# Side-chain replacements in a minibinder against a bacterial FAD-binding oxidoreductase

A tryptophan, set in a loop beside a tyrosine, a threonine, a proline and a phenylalanine, is the landmark of this site on a bacterial FAD-binding oxidoreductase. Another loop and a leucine-bearing helix supply most of the remaining surface.

Target sequence: MELADFKSDGCSLFVDGTFENPELWKECCIRHDIAYWRGGTEKEREKADLVFKSCIEKKTGNAELAELMYKAVRTGGEPYFPTWYRWGYGWSIGRGYRALSPAEEQMVKSKLREYERKFPDKGN

The binder has 70 residues and lays two helices across the site.

Starting sequence: QSKKEIREEYDALKEQAEENREKHLKRIEEEAAENLDEDDREEFAEEFKDKFNDMFDEMIEDIDEMAKRH

Co-folded model of the target and the binder:
Amino acid sequence: MELADFKSDGCSLFVDGTFENPELWKECCIRHDIAYWRGGTEKEREKADLVFKSCIEKKTGNAELAELMYKAVRTGGEPYFPTWYRWGYGWSIGRGYRALSPAEEQMVKSKLREYERKFPDKGN
Amino acid sequence: QSKKEIREEYDALKEQAEENREKHLKRIEEEAAENLDEDDREEFAEEFKDKFNDMFDEMIEDIDEMAKRH
Repeated sequence: MELADFKSDGCSLFVDGTFENPELWKECCIRHDIAYWRGGTEKEREKADLVFKSCIEKKTGNAELAELMYKAVRTGGEPYFPTWYRWGYGWSIGRGYRALSPAEEQMVKSKLREYERKFPDKGN
Repeated sequence: QSKKEIREEYDALKEQAEENREKHLKRIEEEAAENLDEDDREEFAEEFKDKFNDMFDEMIEDIDEMAKRH
């Protein structure tokens, strides 16, 4: 039951923006990575992916692109593949969709506080 | 924004997706080699690479269709 420090460079499967605005949706990816790092139930992943889709659509005004990126994370983010971007990547491989215990929720909260202290302007 | 400029943006996204596919497959193989024994790596490679490549093939097709609409 050990949680890795949160780290994110932005989008794993896509670039962070367009040629003219190269970080247009990087914030959407970072927020999505927080949810993925934390992990949790299958319903929580579904919600996180829908929030991601909504974030992309808001940033771009492009529902087709948002749908495309949503499909990618639905497929690529499954927790049973040993990737650095899988659902629950803050924990050991094999966790799957196990809900967080109260102790695990406190570990997540503590690690996110440390991340926010190091990068206070990344909050929006 | 002209139809040409919009198509160029989608073409750039497609090219970047192909570069990401290659980079990510290499990184995935490196992490599997580091964390899994040989038997598990063989099973992982067959099961995951098929799914991963199917995902990217679908993305490329979707980007192509979006480009054709513009």

All structures and effects described here come from computation, and none from experiment. Each mutant carries replacements in the binder and is compared with the incumbent, the best design so far, from which it is made.

## 1. p.Met59Leu and p.Met66Arg

Carrying p.Met59Leu and p.Met66Arg, the modelled complex appears less stable than the starting one. Both methionines lie on helix 2, Met59 against target Phe14 and Leu68, and Met66 against target Glu64 and Leu65. The mutant cannot be placed reliably, so its contacts are unknown. A branched side chain at 59 or a charge at 66 may suit this largely nonpolar patch poorly. Neither is kept.

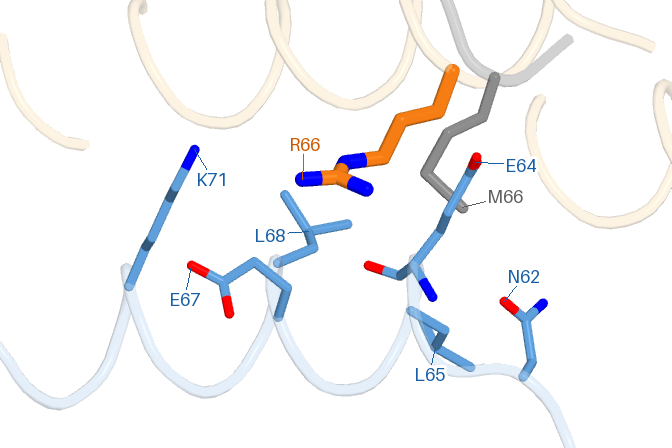
The p.Met66Arg site, with the old side chain gray, the new one orange, and target Asn62, Glu64, Leu65, Glu67, Leu68 and Lys71 blue. Dashes in these pictures mark polar contacts in a single prediction; only those that persist from model to model count as bonds in the text.

## 2. p.Leu13Ala and p.Arg27Met

With p.Leu13Ala and p.Arg27Met, the predicted grip on the target is looser than before. On helix 1, binder Leu13 grazes target Val15 and Leu65, while Arg27 rests on target Trp84. Alanine removes nonpolar bulk, and methionine removes a cation that can attract an indole ring. Either could matter, but no dependable arrangement emerges to inspect, and both are dropped.

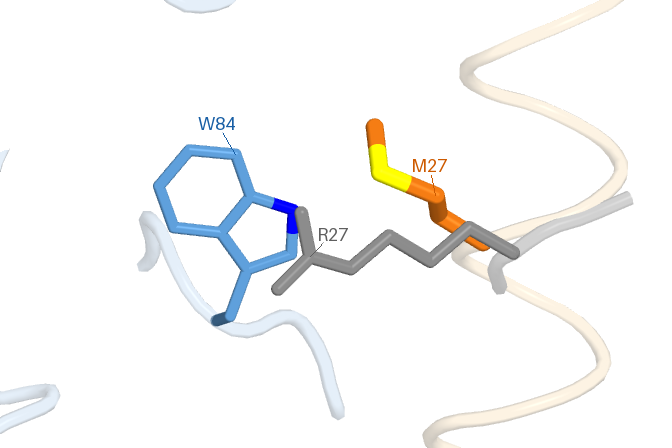
The p.Arg27Met site with target Trp84.

## 3. p.Tyr10Arg

The interaction made by the p.Tyr10Arg mutant is predicted to lose strength against the incumbent. Tyr10, on helix 1, hydrogen-bonds to target Asn62, whereas the mutant's placement is uncertain. Arginine also donates hydrogen bonds, so the ring's shape or neutrality probably counts. Tyrosine stays.

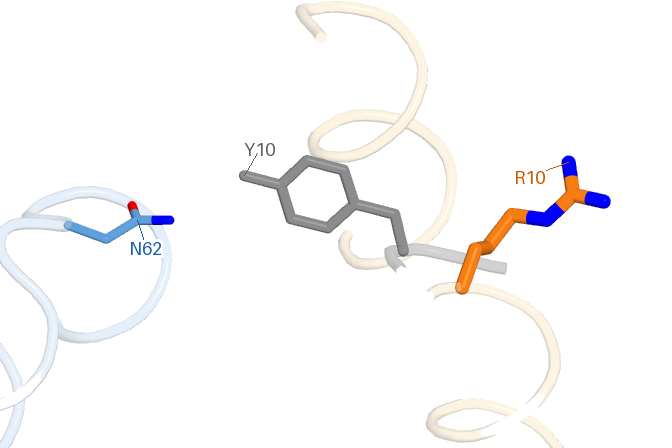
The p.Tyr10Arg site with target Asn62.

## 4. p.Phe52Tyr

The replacement p.Phe52Tyr seems to leave predicted affinity intact. Phe52, on helix 2, only brushes target Tyr85, and the added hydroxyl forms a hydrogen bond with it. That bond may merely repay the cost of taking the hydroxyl out of water. The incumbent stands.

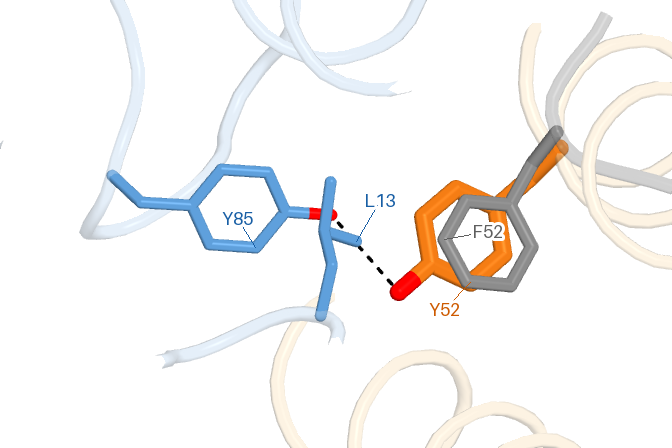
The p.Phe52Tyr site with target Leu13 and Tyr85.

## 5. p.Phe48Trp and p.Arg69Asn

Carrying p.Phe48Trp and p.Arg69Asn, both on helix 2, the computed complex appears about as stable as the incumbent's. The larger ring at 48 stays against target Phe81 and exchanges Thr83 for Pro82, while binder His24 gains contact with target Tyr85. Asn69 gives up arginine's salt bridge to target Glu64. The bridge may be dispensable, or the effects may cancel. Neither replacement is adopted.

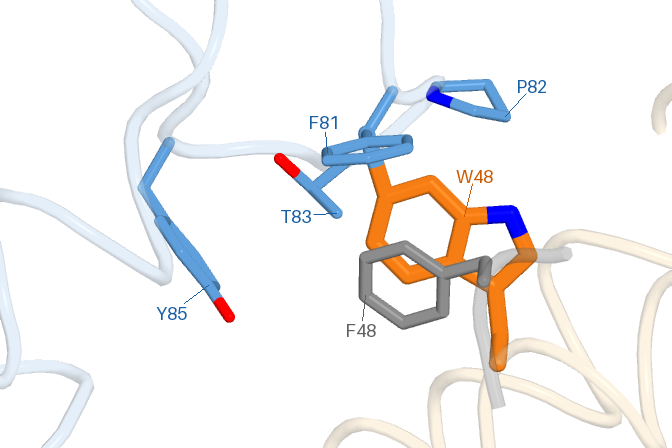
The p.Phe48Trp site with target Phe81, Pro82, Thr83 and Tyr85.

## 6. p.Ile28His and p.Met66Phe

The mutant bearing p.Ile28His and p.Met66Phe is expected to grip the target more loosely than before. In the incumbent, Ile28 on helix 1 meets target Trp84, and Met66 lies against target Glu64 and Leu65. The mutant has no trustworthy bound position. A polar imidazole at 28 or a rigid ring at 66 could disturb the fit, and both are discarded.

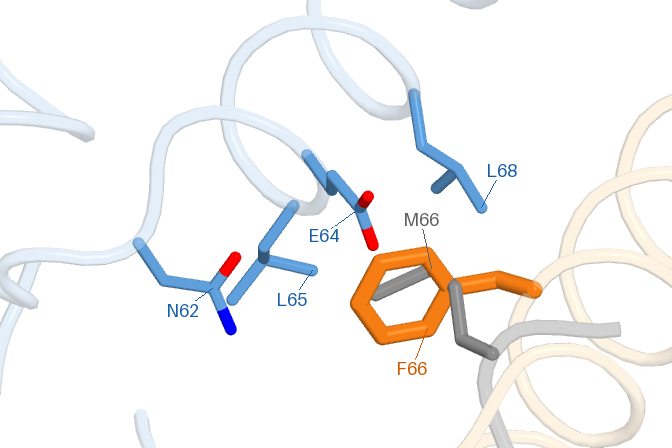
The p.Met66Phe site with target Asn62, Glu64, Leu65 and Leu68.

## 7. p.Ala12Tyr

The modelled interaction of the p.Ala12Tyr mutant gains greatly in strength over the incumbent. Ala12, on helix 1, makes no lasting contact, but tyrosine reaches target Thr18 and Phe19. Binder Glu9 now also lies against target Phe19 and hydrogen-bonds to the backbone of Phe19 and Glu20, although binder Asn20 loses its bond to the backbone of target Leu13.

The ring plausibly covers unused loop surface and helps to seat the neighbouring glutamate. This mutant becomes the incumbent.

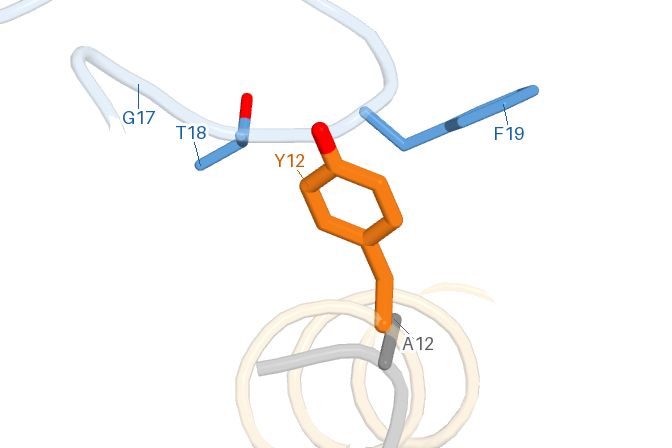
The p.Ala12Tyr site with target Gly17, Thr18 and Phe19.

## 8. p.Ala17Trp and p.Phe48Glu

Together, p.Ala17Trp and p.Phe48Glu seem to enhance predicted affinity. Ala17, on helix 1, scarcely reaches target Phe14, whereas tryptophan presses against both Phe14 and Leu68. Glu48 retains phenylalanine's contacts with target Phe81 and Thr83. Among other shifts, binder Leu13 moves from target Phe14 to Trp25, and binder His24 loses its bond to the backbone of target Ser12.

An indole filling nonpolar space between the target's loop and helix is a plausible cause, though neither replacement is tested alone. Both are carried forward.

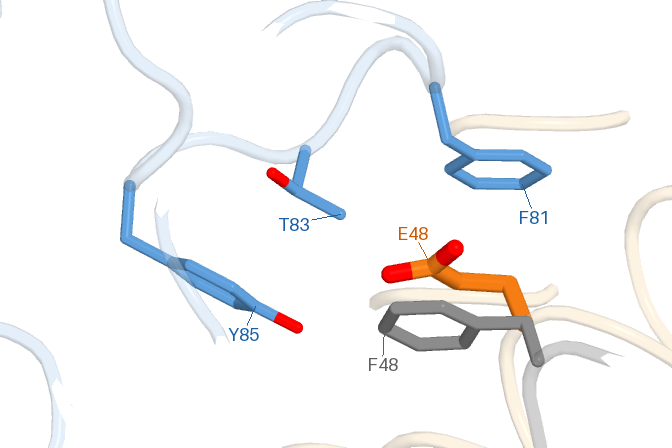
The p.Phe48Glu site with target Phe81, Thr83 and Tyr85.

## 9. p.Asn20Ala

Carrying p.Asn20Ala, the modelled complex appears less stable than the incumbent's. Asn20, on helix 1, only skims target Val15, and alanine only skims target Leu13. Binder Phe52 gains contact with target Leu13, while binder Ile28 parts from target Phe81. These shifts do not clearly explain the loss. Asparagine is retained.

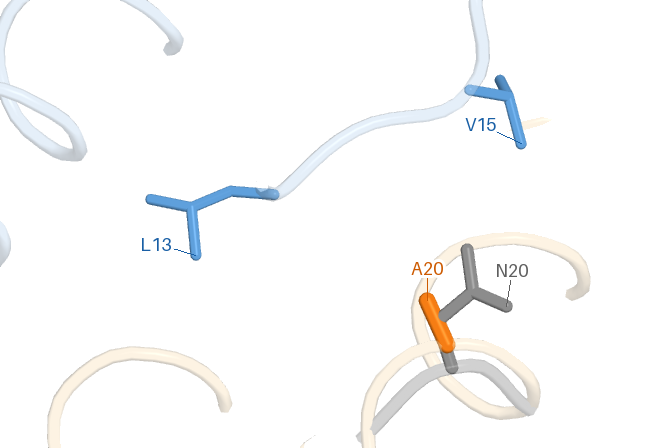
The p.Asn20Ala site with target Leu13 and Val15.

## 10. p.Asn35Tyr and p.Met59Ser

With p.Asn35Tyr and p.Met59Ser, the computed grip is far looser than before. Position 35, at the end of helix 1, touches target Pro82 with either side chain. Met59 spans target Phe14, Leu68 and Ala72, but serine reaches only Leu68, and binder Ile28 also leaves target Trp84. A small polar residue probably underfills the hydrophobic patch, although Tyr35 may share responsibility. The pair is rejected.

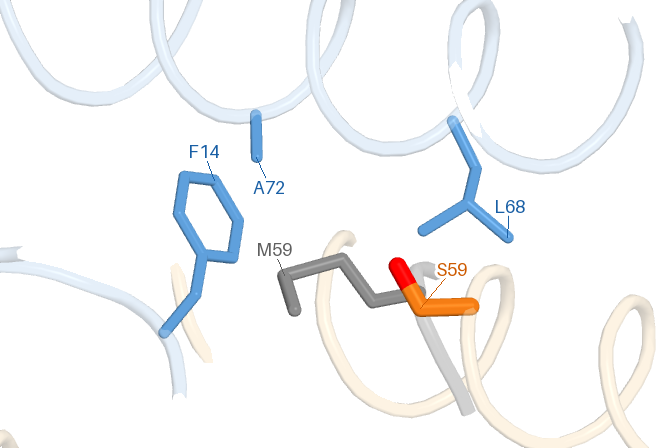
The p.Met59Ser site with target Phe14, Leu68 and Ala72.

## 11. p.His24Asn and p.Asn35Tyr

The interaction made with p.His24Asn and p.Asn35Tyr loses a great deal of predicted strength against the incumbent. Asn24, on helix 1, preserves histidine's contact with target Trp84 and adds a hydrogen bond to the backbone of target Ser12. Tyr35 keeps target Pro82 and also reaches Ile93, but Leu36 in the binder's loop separates from target Phe81 and Pro82. The bulky tyrosine may displace its neighbour, or histidine's ring may be missed. The incumbent remains.

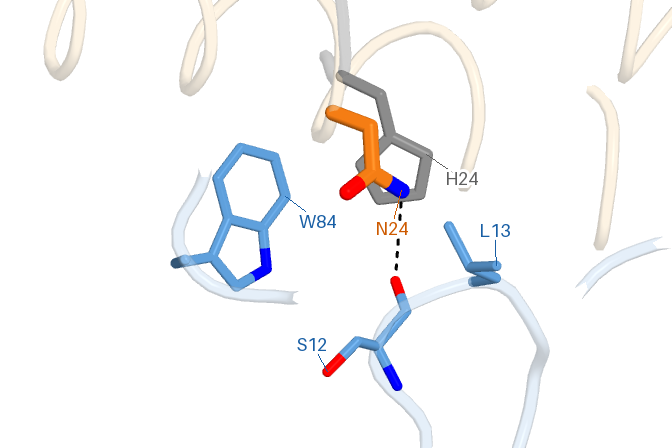
The p.His24Asn site with target Ser12, Leu13 and Trp84.

## 12. p.Glu31Thr and p.Phe56Tyr

In combination, p.Glu31Thr and p.Phe56Tyr seem to enhance computed affinity. Glu31, on helix 1, has only glancing contact with target Pro82 and Trp84, while threonine settles against Trp84. On helix 2, Phe56 hardly meets target Leu13, but tyrosine hydrogen-bonds to its backbone. Binder Glu9, Trp17 and Asn20 gain packing with target Phe19, Leu65 and Leu13, respectively, as binder Ile28, Leu36 and Glu48 withdraw from target Phe81.

A compact, uncharged residue may suit the indole, and the tyrosine hydroxyl may satisfy an available backbone group. Their shares cannot be separated, and both enter the incumbent.

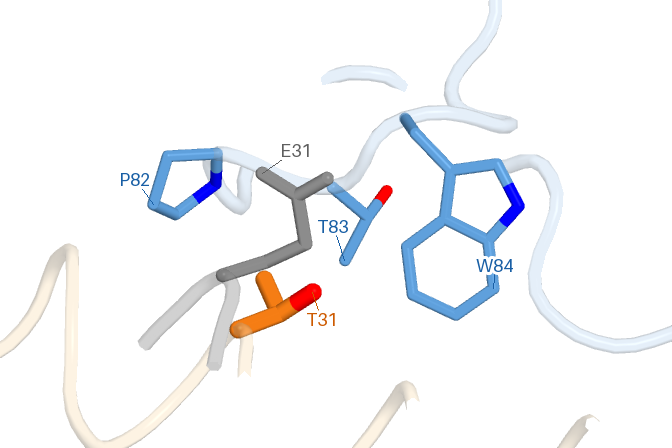
The p.Glu31Thr site with target Pro82, Thr83 and Trp84.

## 13. p.Glu47Arg

Carrying p.Glu47Arg, the predicted complex appears about as stable as the incumbent's. Glu47, on helix 2, has no persistent target partner. Arginine just grazes target Phe81, and binder Glu48 loses its packing with target Tyr85. Charge seems to matter little at this peripheral position, and the replacement is not kept.

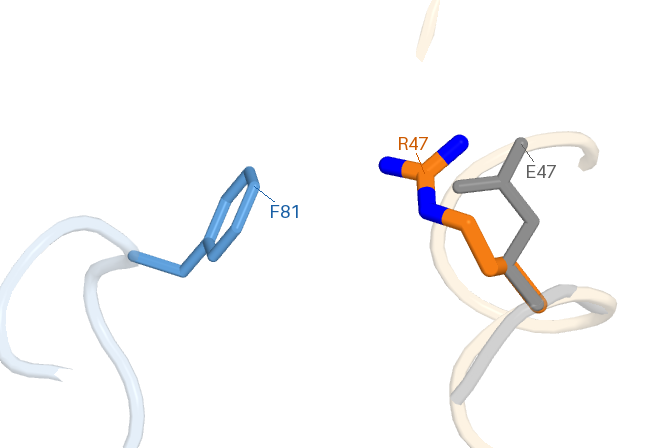
The p.Glu47Arg site with target Phe81.

## 14. p.His24Asn and p.Met59Ser

The mutant with p.His24Asn and p.Met59Ser has a much looser modelled grip than before. His24 now nestles against target Leu13, Trp84 and Tyr85, and asparagine trades this packing for a hydrogen bond to the backbone of target Ser12. Ser59 again keeps target Leu68 but loses Phe14 and Ala72. The new bond apparently cannot offset thinner packing at both positions, and neither replacement goes forward.

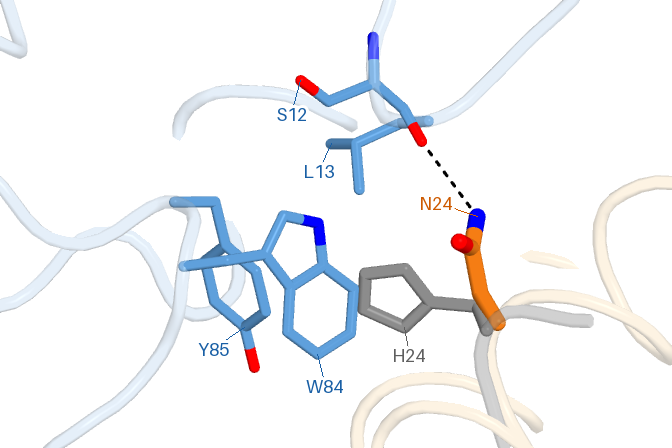
The p.His24Asn site with target Ser12, Leu13, Trp84 and Tyr85.

## 15. p.Glu61Ala

The interaction made by the p.Glu61Ala mutant is expected to keep roughly the strength of the incumbent. Neither side chain at this helix 2 position engages the target consistently, which probably accounts for the indifference. Glutamate stays.

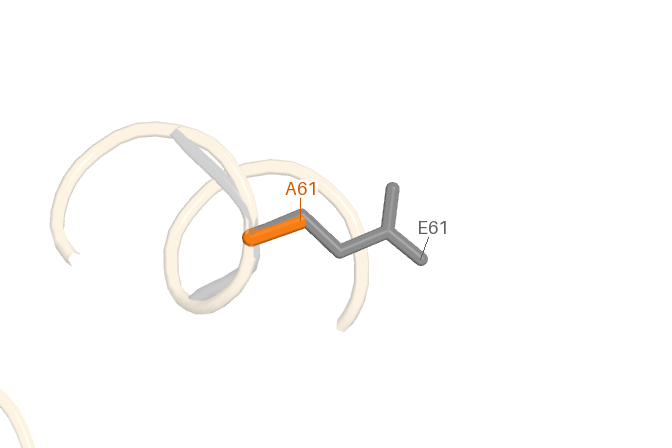
The p.Glu61Ala site, with no target residue near enough to draw.

## 16. p.Asn20Ala

Made in the current incumbent, p.Asn20Ala again seems to diminish predicted affinity. Here Asn20 lies against target Leu13 and Phe14 and hydrogen-bonds to the backbone of Val15, whereas alanine has only faint contact with target Leu13 and Phe14. The amide seems well matched to this loop, but the bond cannot be the whole explanation, since mutant 9 declines without having it to lose. Asn20 remains.

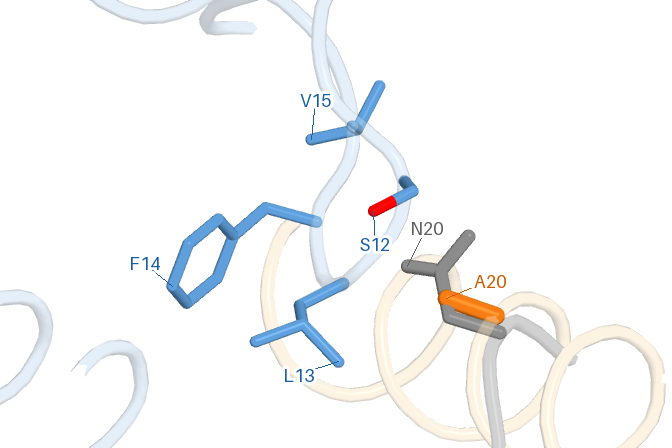
The p.Asn20Ala site with target Ser12, Leu13, Phe14 and Val15.

## 17. p.Ala33Glu

Carrying p.Ala33Glu, the computed complex appears about as stable as the incumbent's. Position 33, on helix 1, has no sustained target contact before or after, so the added charge presumably faces solvent. The incumbent is unchanged.

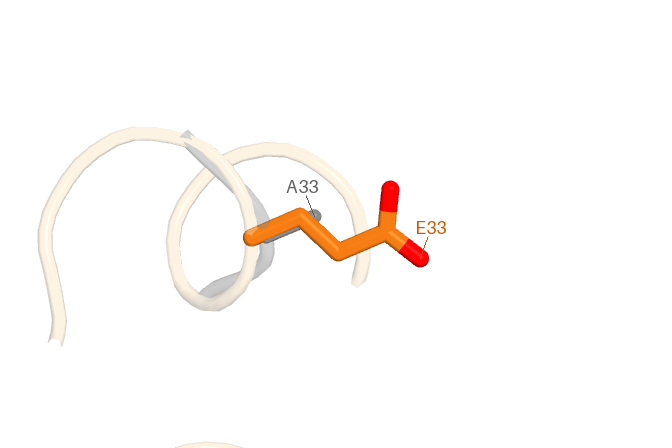
The p.Ala33Glu site, with no target residue within drawing range.

## 18. p.Glu9Ile and p.Phe52Met

With p.Glu9Ile and p.Phe52Met, the predicted grip is far looser than before. Ile9, on helix 1, still touches target Thr18 but forfeits glutamate's packing with Phe19 and its hydrogen bonds to the backbone of Phe19 and Glu20. Met52 retains target Leu13 and Tyr85 but not Thr75 or Gly76. Removing a like charge near target Glu20 apparently does not compensate for these losses, whose separate costs are unknown. Both replacements are dropped.

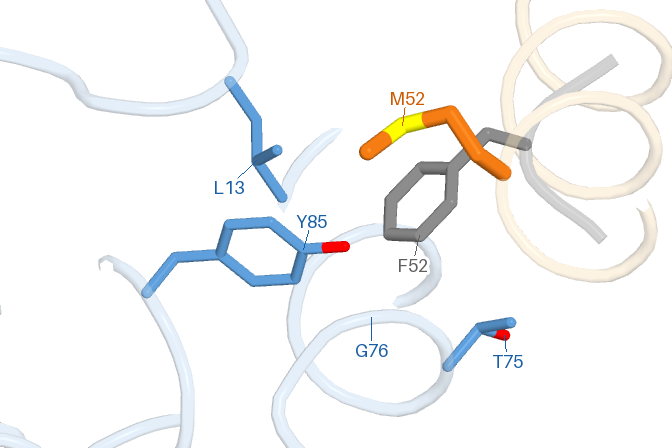
The p.Phe52Met site with target Leu13, Thr75, Gly76 and Tyr85.

## The final design

The best design overall is mutant 12, which carries p.Ala12Tyr, p.Ala17Trp, p.Glu31Thr, p.Phe48Glu and p.Phe56Tyr. It is predicted to bind far better than the starting design, and its interface is modelled with confidence.

Final sequence: QSKKEIREEYDYLKEQWEENREKHLKRIEETAAENLDEDDREEFAEEEKDKFNDMYDEMIEDIDEMAKRH

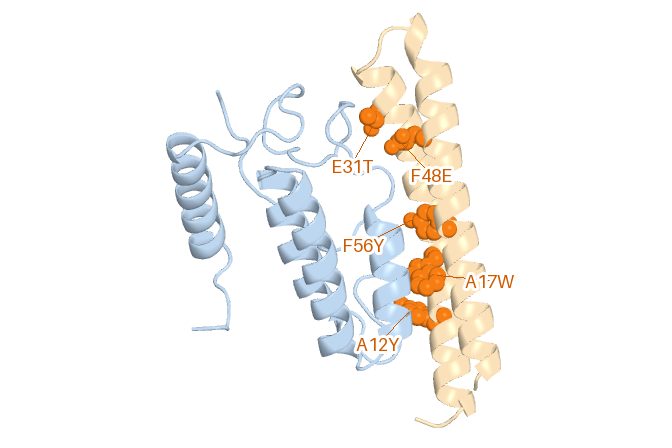
The whole final complex, with the target pale blue, the binder pale orange and the side chains that differ from the start as orange spheres.

## What the target wants from a binder

The predictions favor large aromatic residues where helix 1 otherwise falls short of the target. The clearest case is Tyr12 against target Thr18 and Phe19. Trp17, against target Phe14, Leu65 and Leu68, fits the same idea but arrives together with Glu48, which ultimately hydrogen-bonds to target Tyr85.

They also favor polar side chains that reach the backbone of the target loop from Leu13 to Glu20, as binder Glu9, Asn20 and Tyr56 do, along with binder Tyr10 at target Asn62. Of these, only Asn20 and Tyr10 are tested singly. The preferred design surrounds target Trp84 with His24, Arg27, Ile28 and Thr31, and fills the centre of the interface with hydrophobic Phe52 and Met59.

The predictions argue against arginine at 10 and alanine at 20. On the evidence of paired replacements, they also caution against shrinking binder Leu13, His24 or Met59, enlarging Asn35, and altering Glu9, Arg27, Ile28 or Met66 or removing the ring at 52. Changing charge at 33, 47 or 61 offers no predicted benefit, and an extra hydrogen bond is no guarantee of one, particularly when it comes at the expense of packing.